# A helical minibinder against a DUF4286 family protein

The starting design was a 94-residue minibinder that laid its first and fourth helices against strands and loops of a DUF4286 family protein from Phycisphaerales.

Target sequence: MSAQGPISLTVSPVAYTVIAETANSDSARAFSDWLLNGHIADVIRAGALSGSLVRIDTGDSQIYRFEVRYMFASDAAFRAYEAGPAASLRAEGIALFGPDSEHHVHFERTLGTVLNDSVRG

Starting binder sequence: NARKIIRALRRYLGRAARSVADRHDEIADALASASRSMKGGSLEDVIEEARRLIAYLEERVEKGDLPPDLRQEIKWIVAILKDLLKKLEKEAAQ

Co-folded model of the target and the binder:
């Protein structure tokens, strides 16, 4: 994004990314179904601007890997999500896909600031 | 087939080691060391090493000296490792 005039207020969006892995195809299907049949919508209602589910092609038939990326308008918007609704939404994921569940899906989370967002217009 | 499962296990261990590295040096080192020791190993050697690693991690979880978030993370890693180990054990039983 090019700099604007001498007074410019910019708020950078943030990308909240969940990397998920599982060893079993049934667990991969249950996980993707859960995301597509409500959970992504719930996170959007809780403050995200968007959510995407991507299956990462690893070339490895023994591990299923996904990236779920939620965009938030700002760090402040993400912090509001984290301070409020995030805990219950994460607890649901752990109950369904945690180590004591039927379908083990290991989640890792990162947060990043969007430095540039170029789109085809 | 056994080679594909071993490759997946080693890659997962490498990633798990990196995710734990900022939080617990000893456990991260154990995960990485197990991955290295499985390189070029026979199916039976890999199974033995995976069992040893799982036993170590379970002992650390049971000991109760880990922060709660890390304890949960290690339990999760153990669950995935057990799933992969089951695949290896099926290959060895043929």
């Amino acid at each position: 994004m090019s700099a604007q005039g001498p007074i410019s207020l910019t708020v950078s969006p943030v990308a909240y990314t969940v990397i998920a892995e599982t060893a079993n195809s049934d667990s991969a299907r249950a996980f993707s179904d859960w995301l597509l049949n409500g959970h992504i919508a719930d996170v959007i209602r809780a403050g995200a601007l968007s959510g995407s589910l991507v299956r990462i092609d690893t070339g490895d038939s023994q591990i299923y890997r996904f990236e779920v990326r939620y965009m938030f308008a700002s760090d402040a918007a993400f912090r509001a999500y984290e301070a409020g609704p995030a805990a219950s939404l994460r607890a649901e994921g752990i109950a369904l896909f945690g180590p004591d569940s039927e379908h083990h899906v290991h989640f890792e989370r990162t947060l990043g600031t969007v430095l540039n967002d170029s789109v085809r217009g | 087939n056994a080679r594909k499962i071993i490759r997946a296990l080693r890659r997962y261990l490498g990633r798990a080691a990196r995710s734990v590295a900022d939080r617990h040096d000893e456990i991260a080192d154990a995960l990485a060391s197990a991955s290295r020791s499985m390189k070029g190993g026979s199916l039976e050697d890999v199974i033995e090493e995976a069992r040893r690693l799982i036993a170590y991690l379970e002992e650390r979880v049971e000991k109760g000296d880990l922060p709660p978030d890390l304890r949960q993370e290690i339990k999760w890693i153990v669950a995935i490792l057990k799933d992969l180990l089951k695949k290896l054990e099926k290959e060895a039983a043929q």

On helix 4, binder Trp76 lay among target Ile94, Gly98, Pro99 and Val105 to Phe107, while its neighbours covered target Pro99, His104 and His106. Helix 1 ran from the target loop around Gln62 to the strand residues Glu21 and Glu108, with binder Arg15 forming a salt bridge to Glu21. All structures here were predicted, and the binding outcomes were computed from them, not measured.

Trial 1. Together, p.Ala8Gly and p.Glu62Ala gave a design predicted to bind better, which became the reference, the design to build on and compare against. In helix 1, Ala8 had rested on target Gln62, whereas glycine made a backbone-to-backbone hydrogen bond with target Ser61. Binder Lys4 and Arg7 gained contacts on that loop, although binder Lys75 lost its salt bridge to target Asp100. Binder position 62, in helix 3, had no lasting target contact either way. Removing the methyl at position 8 may have let the loop approach, but neither substitution was tested alone.

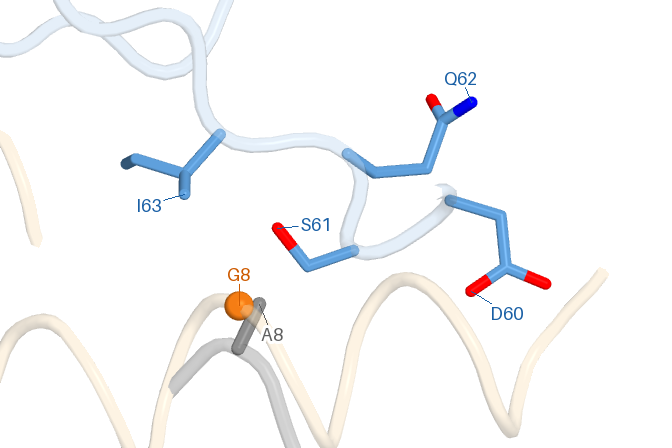
The p.Ala8Gly site beside target Asp60 to Ile63, with the old side chain in gray, the new residue in orange and target residues in blue. In every panel, a dashed line is a polar contact in that particular model; some don't hold up in repeat predictions, and the text doesn't count them.

Trial 2. With p.Ala79Gly in helix 4, the design was predicted to bind far worse. Alanine had fitted against target Pro99 and His104; glycine offered only a backbone hydrogen bond to His104, and helix 1 lost contacts too. The methyl probably mattered both for packing and for steadying the helix.

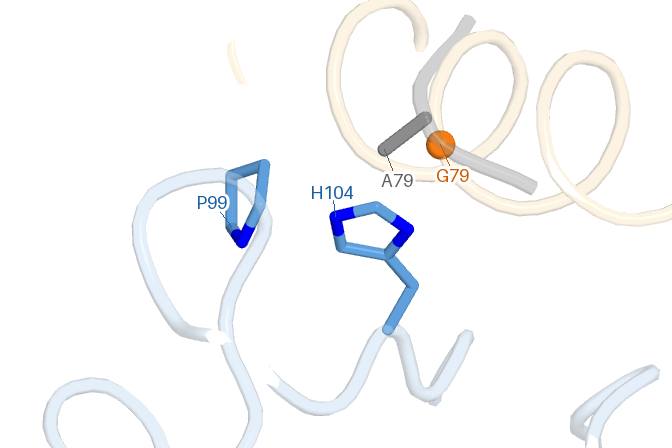
Binder p.Ala79Gly with target Pro99 and His104.

Trial 3. The next substitution along helix 4, p.Ile80Val, left predicted binding about the same and was not kept. Isoleucine had leaned on target His104 and His106, while the shorter valine only grazed them and Ala23. Binder Trp76 gained packing against target Phe97, which may have offset the looser fit.

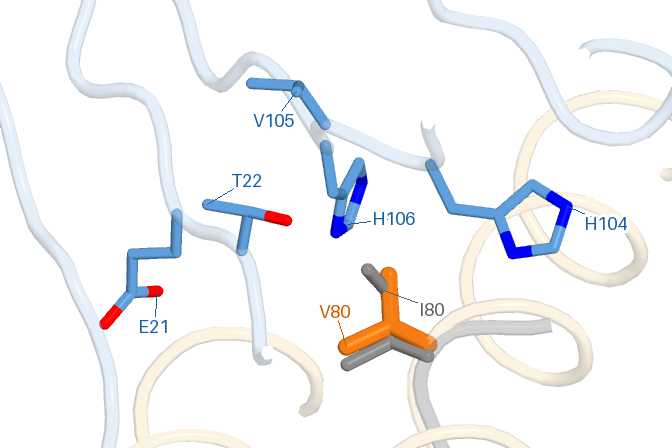
Binder p.Ile80Val near target Glu21, Thr22 and His104 to His106.

Trial 4. A variant combining p.Lys4Arg and p.Lys75Leu was predicted to bind far worse. Binder Lys4 had lain along target Asp60, Ser61 and Gln62, and binder Lys75 against target Pro99. The variant could not be placed reliably, so there were no new contacts to interpret, and neither substitution could be singled out.

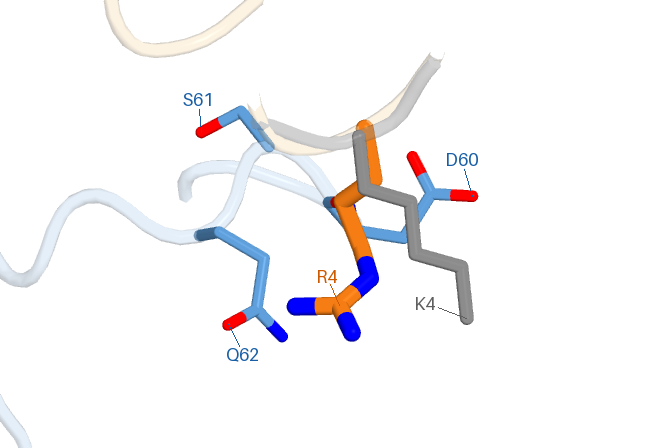
Binder p.Lys4Arg beside target Asp60, Ser61 and Gln62, with the variant laid onto the reference pose.

Trial 5. The p.Ile80Leu variant was predicted to bind much worse. Leucine left target His104 and His106 for Glu21 and Thr22, and binder Ala79 came away from target Pro99. Binder Lys75 regained its salt bridge to target Asp100 without rescuing the design. Since leucine matches isoleucine in size, its different branching probably directed the bulk away from the histidines.

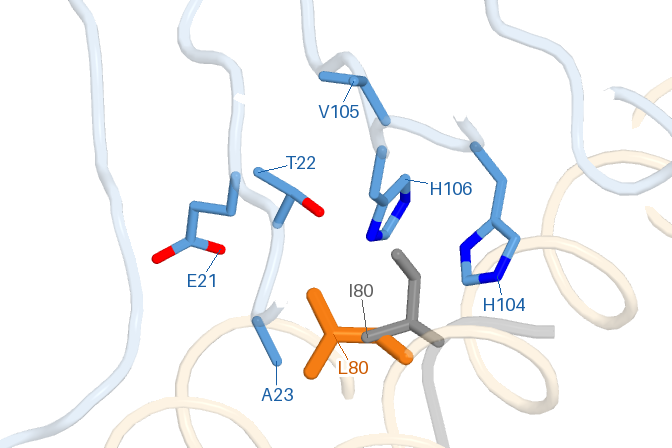
Binder p.Ile80Leu among target Glu21 to Ala23 and His104 to His106.

Trial 6. Predicted binding was far worse after p.Leu84Lys, late in helix 4. Leucine had touched target Ala23, and the lysine variant had no trustworthy placement. A charged group was plausibly costly beside the nonpolar side chains of target Ala23 and Ile63.

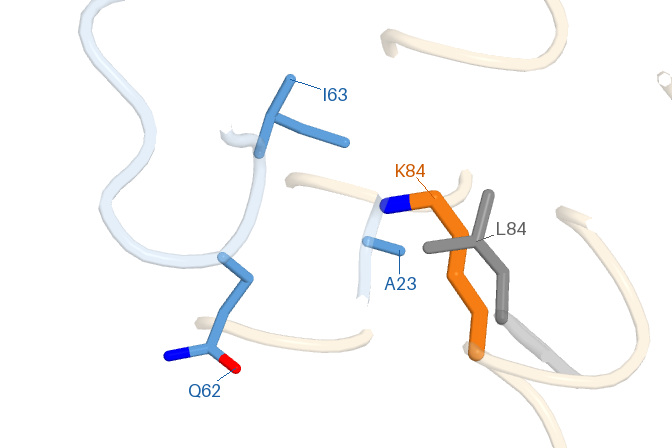
Binder p.Leu84Lys with target Ala23, Gln62 and Ile63.

Trial 7. Pairing p.Gly8Arg with p.Arg11Lys in helix 1 produced a design predicted to bind far worse. Binder Gly8 had hydrogen-bonded to the backbone of target Ser61, and binder Arg11 to that of target Thr58. The new binding geometry was uncertain. Arginine may have crowded the loop where glycine had sat close, but its effect could not be separated from the lysine's.

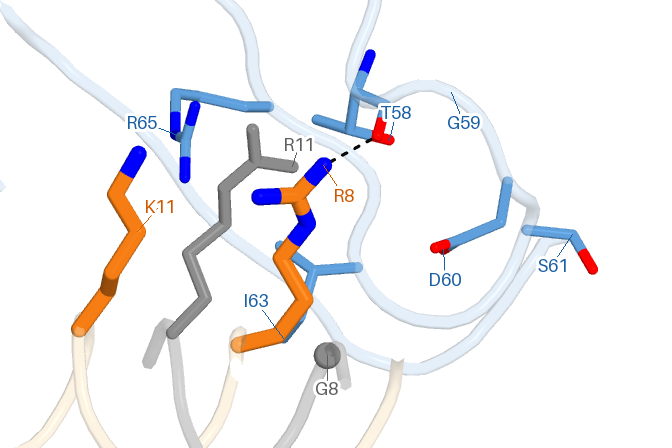
Binder p.Gly8Arg and p.Arg11Lys near target Thr58 to Ser61, Ile63 and Arg65.

Trial 8. With p.Leu84Ile, the design was predicted to bind about as well as the reference, which stayed in place. The side chain traded target Ala23 for Ile63, and binder Lys87 gained a hydrogen bond to the backbone of target Gln62. Either aliphatic shape seemed to suit this nonpolar patch.

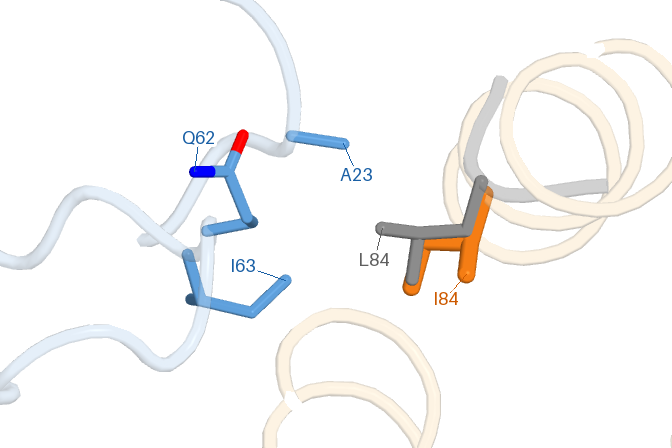
Binder p.Leu84Ile beside target Ala23, Gln62 and Ile63.

Trial 9. At the same position, p.Leu84Asp made predicted binding far worse. Where leucine had met target Ala23, no dependable arrangement emerged for aspartate. With both charges faring badly and isoleucine tolerated, the simplest reading was that this site needed a hydrophobic side chain.

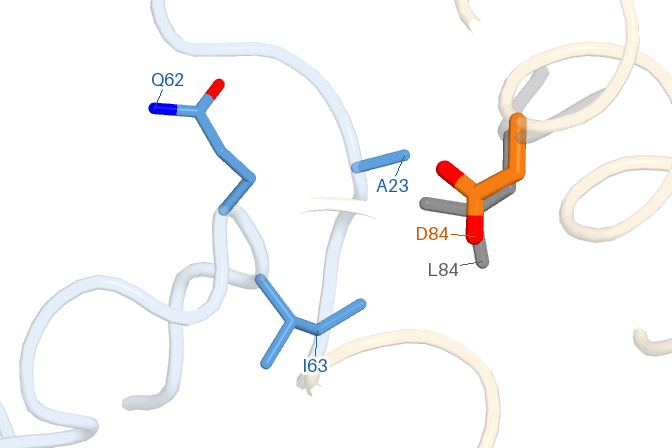
Binder p.Leu84Asp near target Ala23, Gln62 and Ile63, with the variant superposed on the reference pose.

Trial 10. The p.Trp76Tyr variant was predicted to bind about equally well and was not adopted. Tyrosine kept the packing against target Gly98, Pro99 and Val105 to Phe107, but lost tryptophan's contact with Ile94 and its hydrogen bonds to the backbone of Phe97 and Val105. An aromatic ring in this site apparently mattered more than those particular bonds.

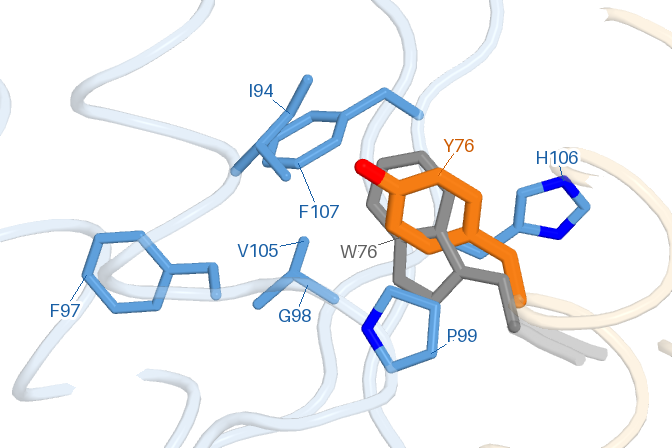
Binder p.Trp76Tyr among target Ile94, Phe97 to Pro99 and Val105 to Phe107.

Trial 11. Near the start of helix 1, p.Ile5Val made no appreciable difference to predicted binding, and isoleucine stayed. Both side chains rested against target Gln62, suggesting that the extra carbon of isoleucine contributed little.

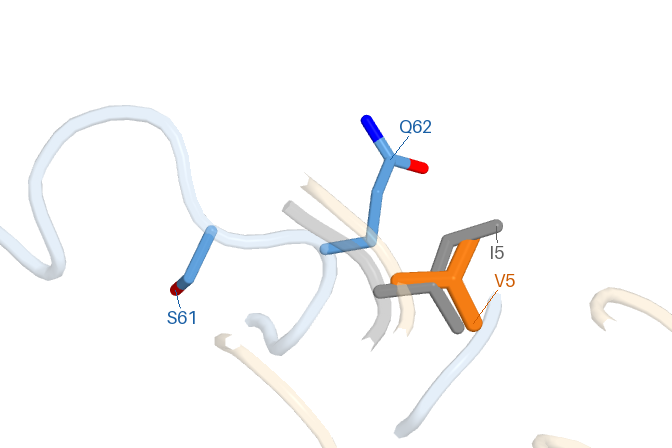
Binder p.Ile5Val next to target Ser61 and Gln62.

Trial 12. The design carrying p.Gln72Leu in helix 4 was predicted to bind better and became the reference. Glutamine had only brushed target Pro99, whereas leucine settled against it. Binder Lys75 also recovered its salt bridge to target Asp100, and binder Trp76 added packing with target Phe97. A nonpolar partner for the proline ring probably helped seat this stretch of helix.

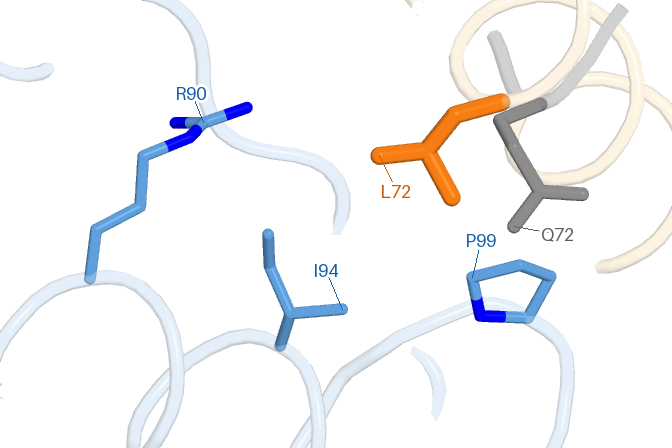
Binder p.Gln72Leu with target Arg90, Ile94 and Pro99.

Trial 13. Combining p.Arg15Lys with p.Ile80Val led to far worse predicted binding. Binder Arg15 had formed salt bridges with target Glu21 and Glu108, but lysine reached only Glu21. Valine made scant contact with target His104 and His106, and binder Tyr12 lost its packing against target Glu21. Valine alone had been tolerated on the earlier reference, so the cost may have come from the lysine or from loosening both helices at once.

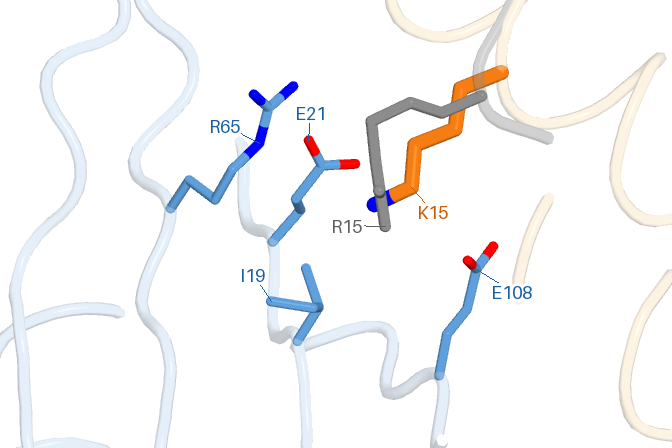
Binder p.Arg15Lys near target Ile19, Glu21, Arg65 and Glu108.

Trial 14. On its own, p.Arg15Ala gave a design predicted to bind worse. Alanine hardly reached target Glu21 and could form no salt bridge with it or Glu108. That loss presumably outweighed any relief from moving a positive charge away from target Arg65. A new salt bridge between binder Lys4 and target Asp60 may have softened the effect.

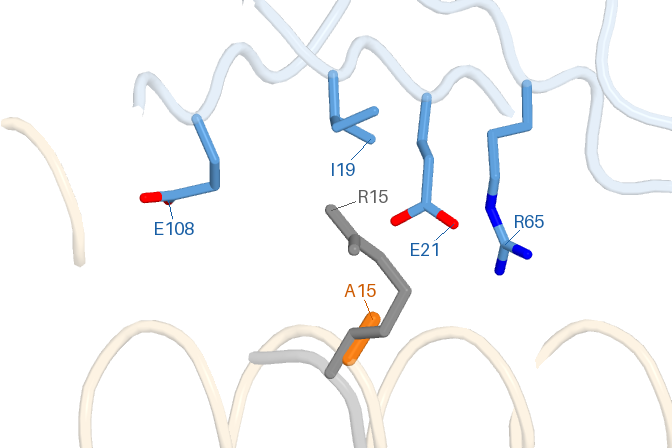
Binder p.Arg15Ala with target Ile19, Glu21, Arg65 and Glu108.

Trial 15. After p.Arg11Leu, the design was predicted to bind better, and it took over as the reference. Arginine's hydrogen bond to the backbone of target Thr58 gave way to leucine packing against target Ile63, and binder Tyr12 gained packing with target His106. Covering a hydrophobic side chain was probably worth more than a polar bond that water could replace.

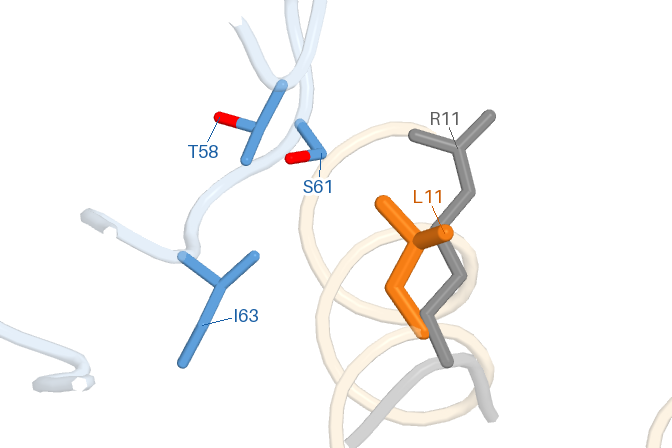
Binder p.Arg11Leu beside target Thr58, Ser61 and Ile63.

Trial 16. Predicted binding was essentially unchanged by p.Glu73Gln in helix 4, so glutamate was retained. It had lain against target His106 and hydrogen-bonded to it, despite the nearby negative charge of target Glu108. Glutamine switched both interactions to Glu108. Easing the repulsion and losing the histidine contact may have cancelled out.

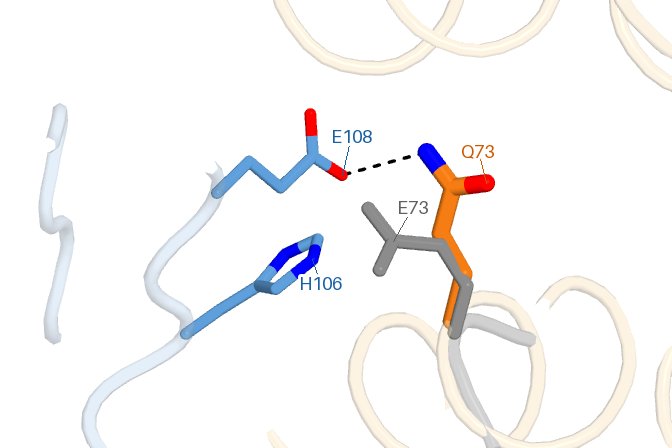
Binder p.Glu73Gln with target His106 and Glu108.

Trial 17. The p.Leu72Asp variant was predicted to bind far worse. Leucine's packing against target Pro99 dwindled to a glancing contact, and on helix 1, binder Lys4, Arg7 and Leu11 lost interactions with target Ser61 to Ile63. A short, charged side chain was probably a poor partner for the proline ring, consistent with leucine's earlier advantage over glutamine.

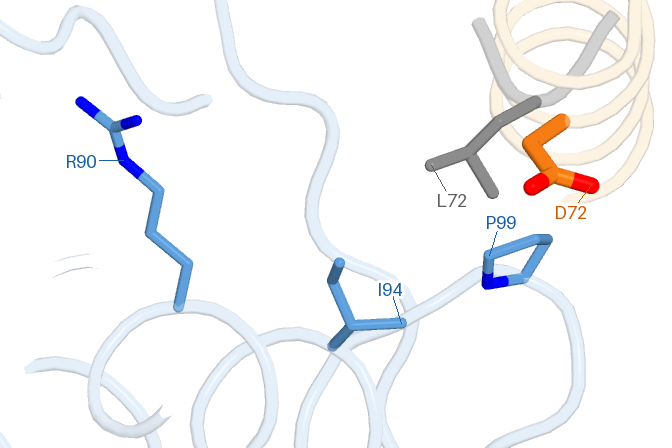
Binder p.Leu72Asp near target Arg90, Ile94 and Pro99.

Trial 18. With p.Lys4Asn, the design was predicted to bind much as before, and the reference stood. Asparagine gave up lysine's packing against target Ser61 but stayed against Asp60 and hydrogen-bonded to its backbone. The main-chain bond to target Gln62 persisted, which may explain why the long, charged side chain was dispensable.

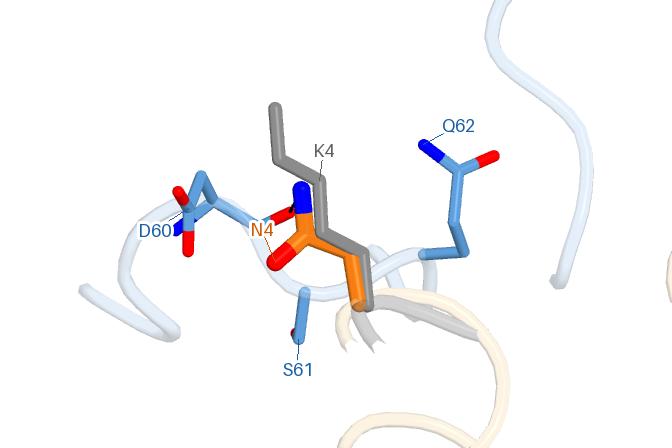
Binder p.Lys4Asn beside target Asp60, Ser61 and Gln62.

The best design overall was the reference from trial 15, carrying p.Ala8Gly, p.Arg11Leu, p.Glu62Ala and p.Gln72Leu. It was predicted to bind far better than the starting design, and its interface was modelled with confidence.

Final binder sequence: NARKIIRGLRLYLGRAARSVADRHDEIADALASASRSMKGGSLEDVIEEARRLIAYLEERVAKGDLPPDLRLEIKWIVAILKDLLKKLEKEAAQ

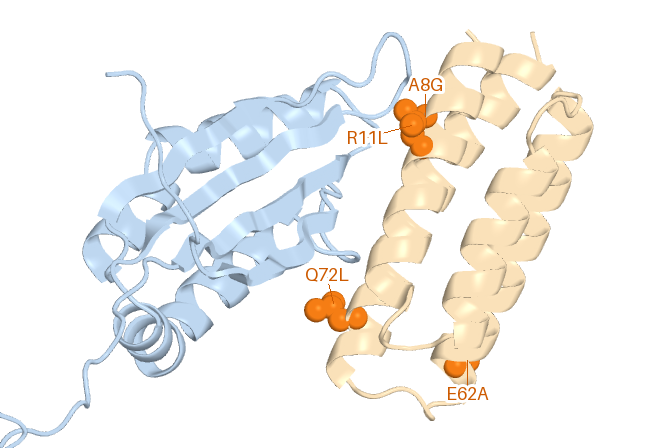
The whole final complex, with the target in pale blue, the binder in pale orange and the side chains that differ from the start as orange spheres.

Against this target, the predictions favored close, largely nonpolar packing of helix 4 over target Pro99, His104 and His106. On the binder, that meant leucine at 72, an aromatic ring at 76 (tryptophan or tyrosine), alanine at 79 and a beta-branched residue at 80, with isoleucine the safer choice. Position 84 did well with leucine or isoleucine facing target Ala23 and Ile63.

On helix 1, they favored leucine at 11 against target Ile63 and arginine at 15 near target Glu21 and Glu108. Glycine at 8 appeared to suit the target's Ser61 loop, although that position was only ever changed alongside another. Elsewhere the binder had some latitude, accepting asparagine at 4, valine at 5 and glutamine at 73.

The predictions argued against lysine or aspartate at binder position 84, aspartate at 72, glycine at 79, leucine at 80 and alanine at 15. They also disfavored the pairings of Arg4 with Leu75, Arg8 with Lys11, and Lys15 with Val80. Overall, they rewarded hydrophobic side chains shaped to fit the target's nonpolar patches, with arginine kept opposite its acidic strand residues.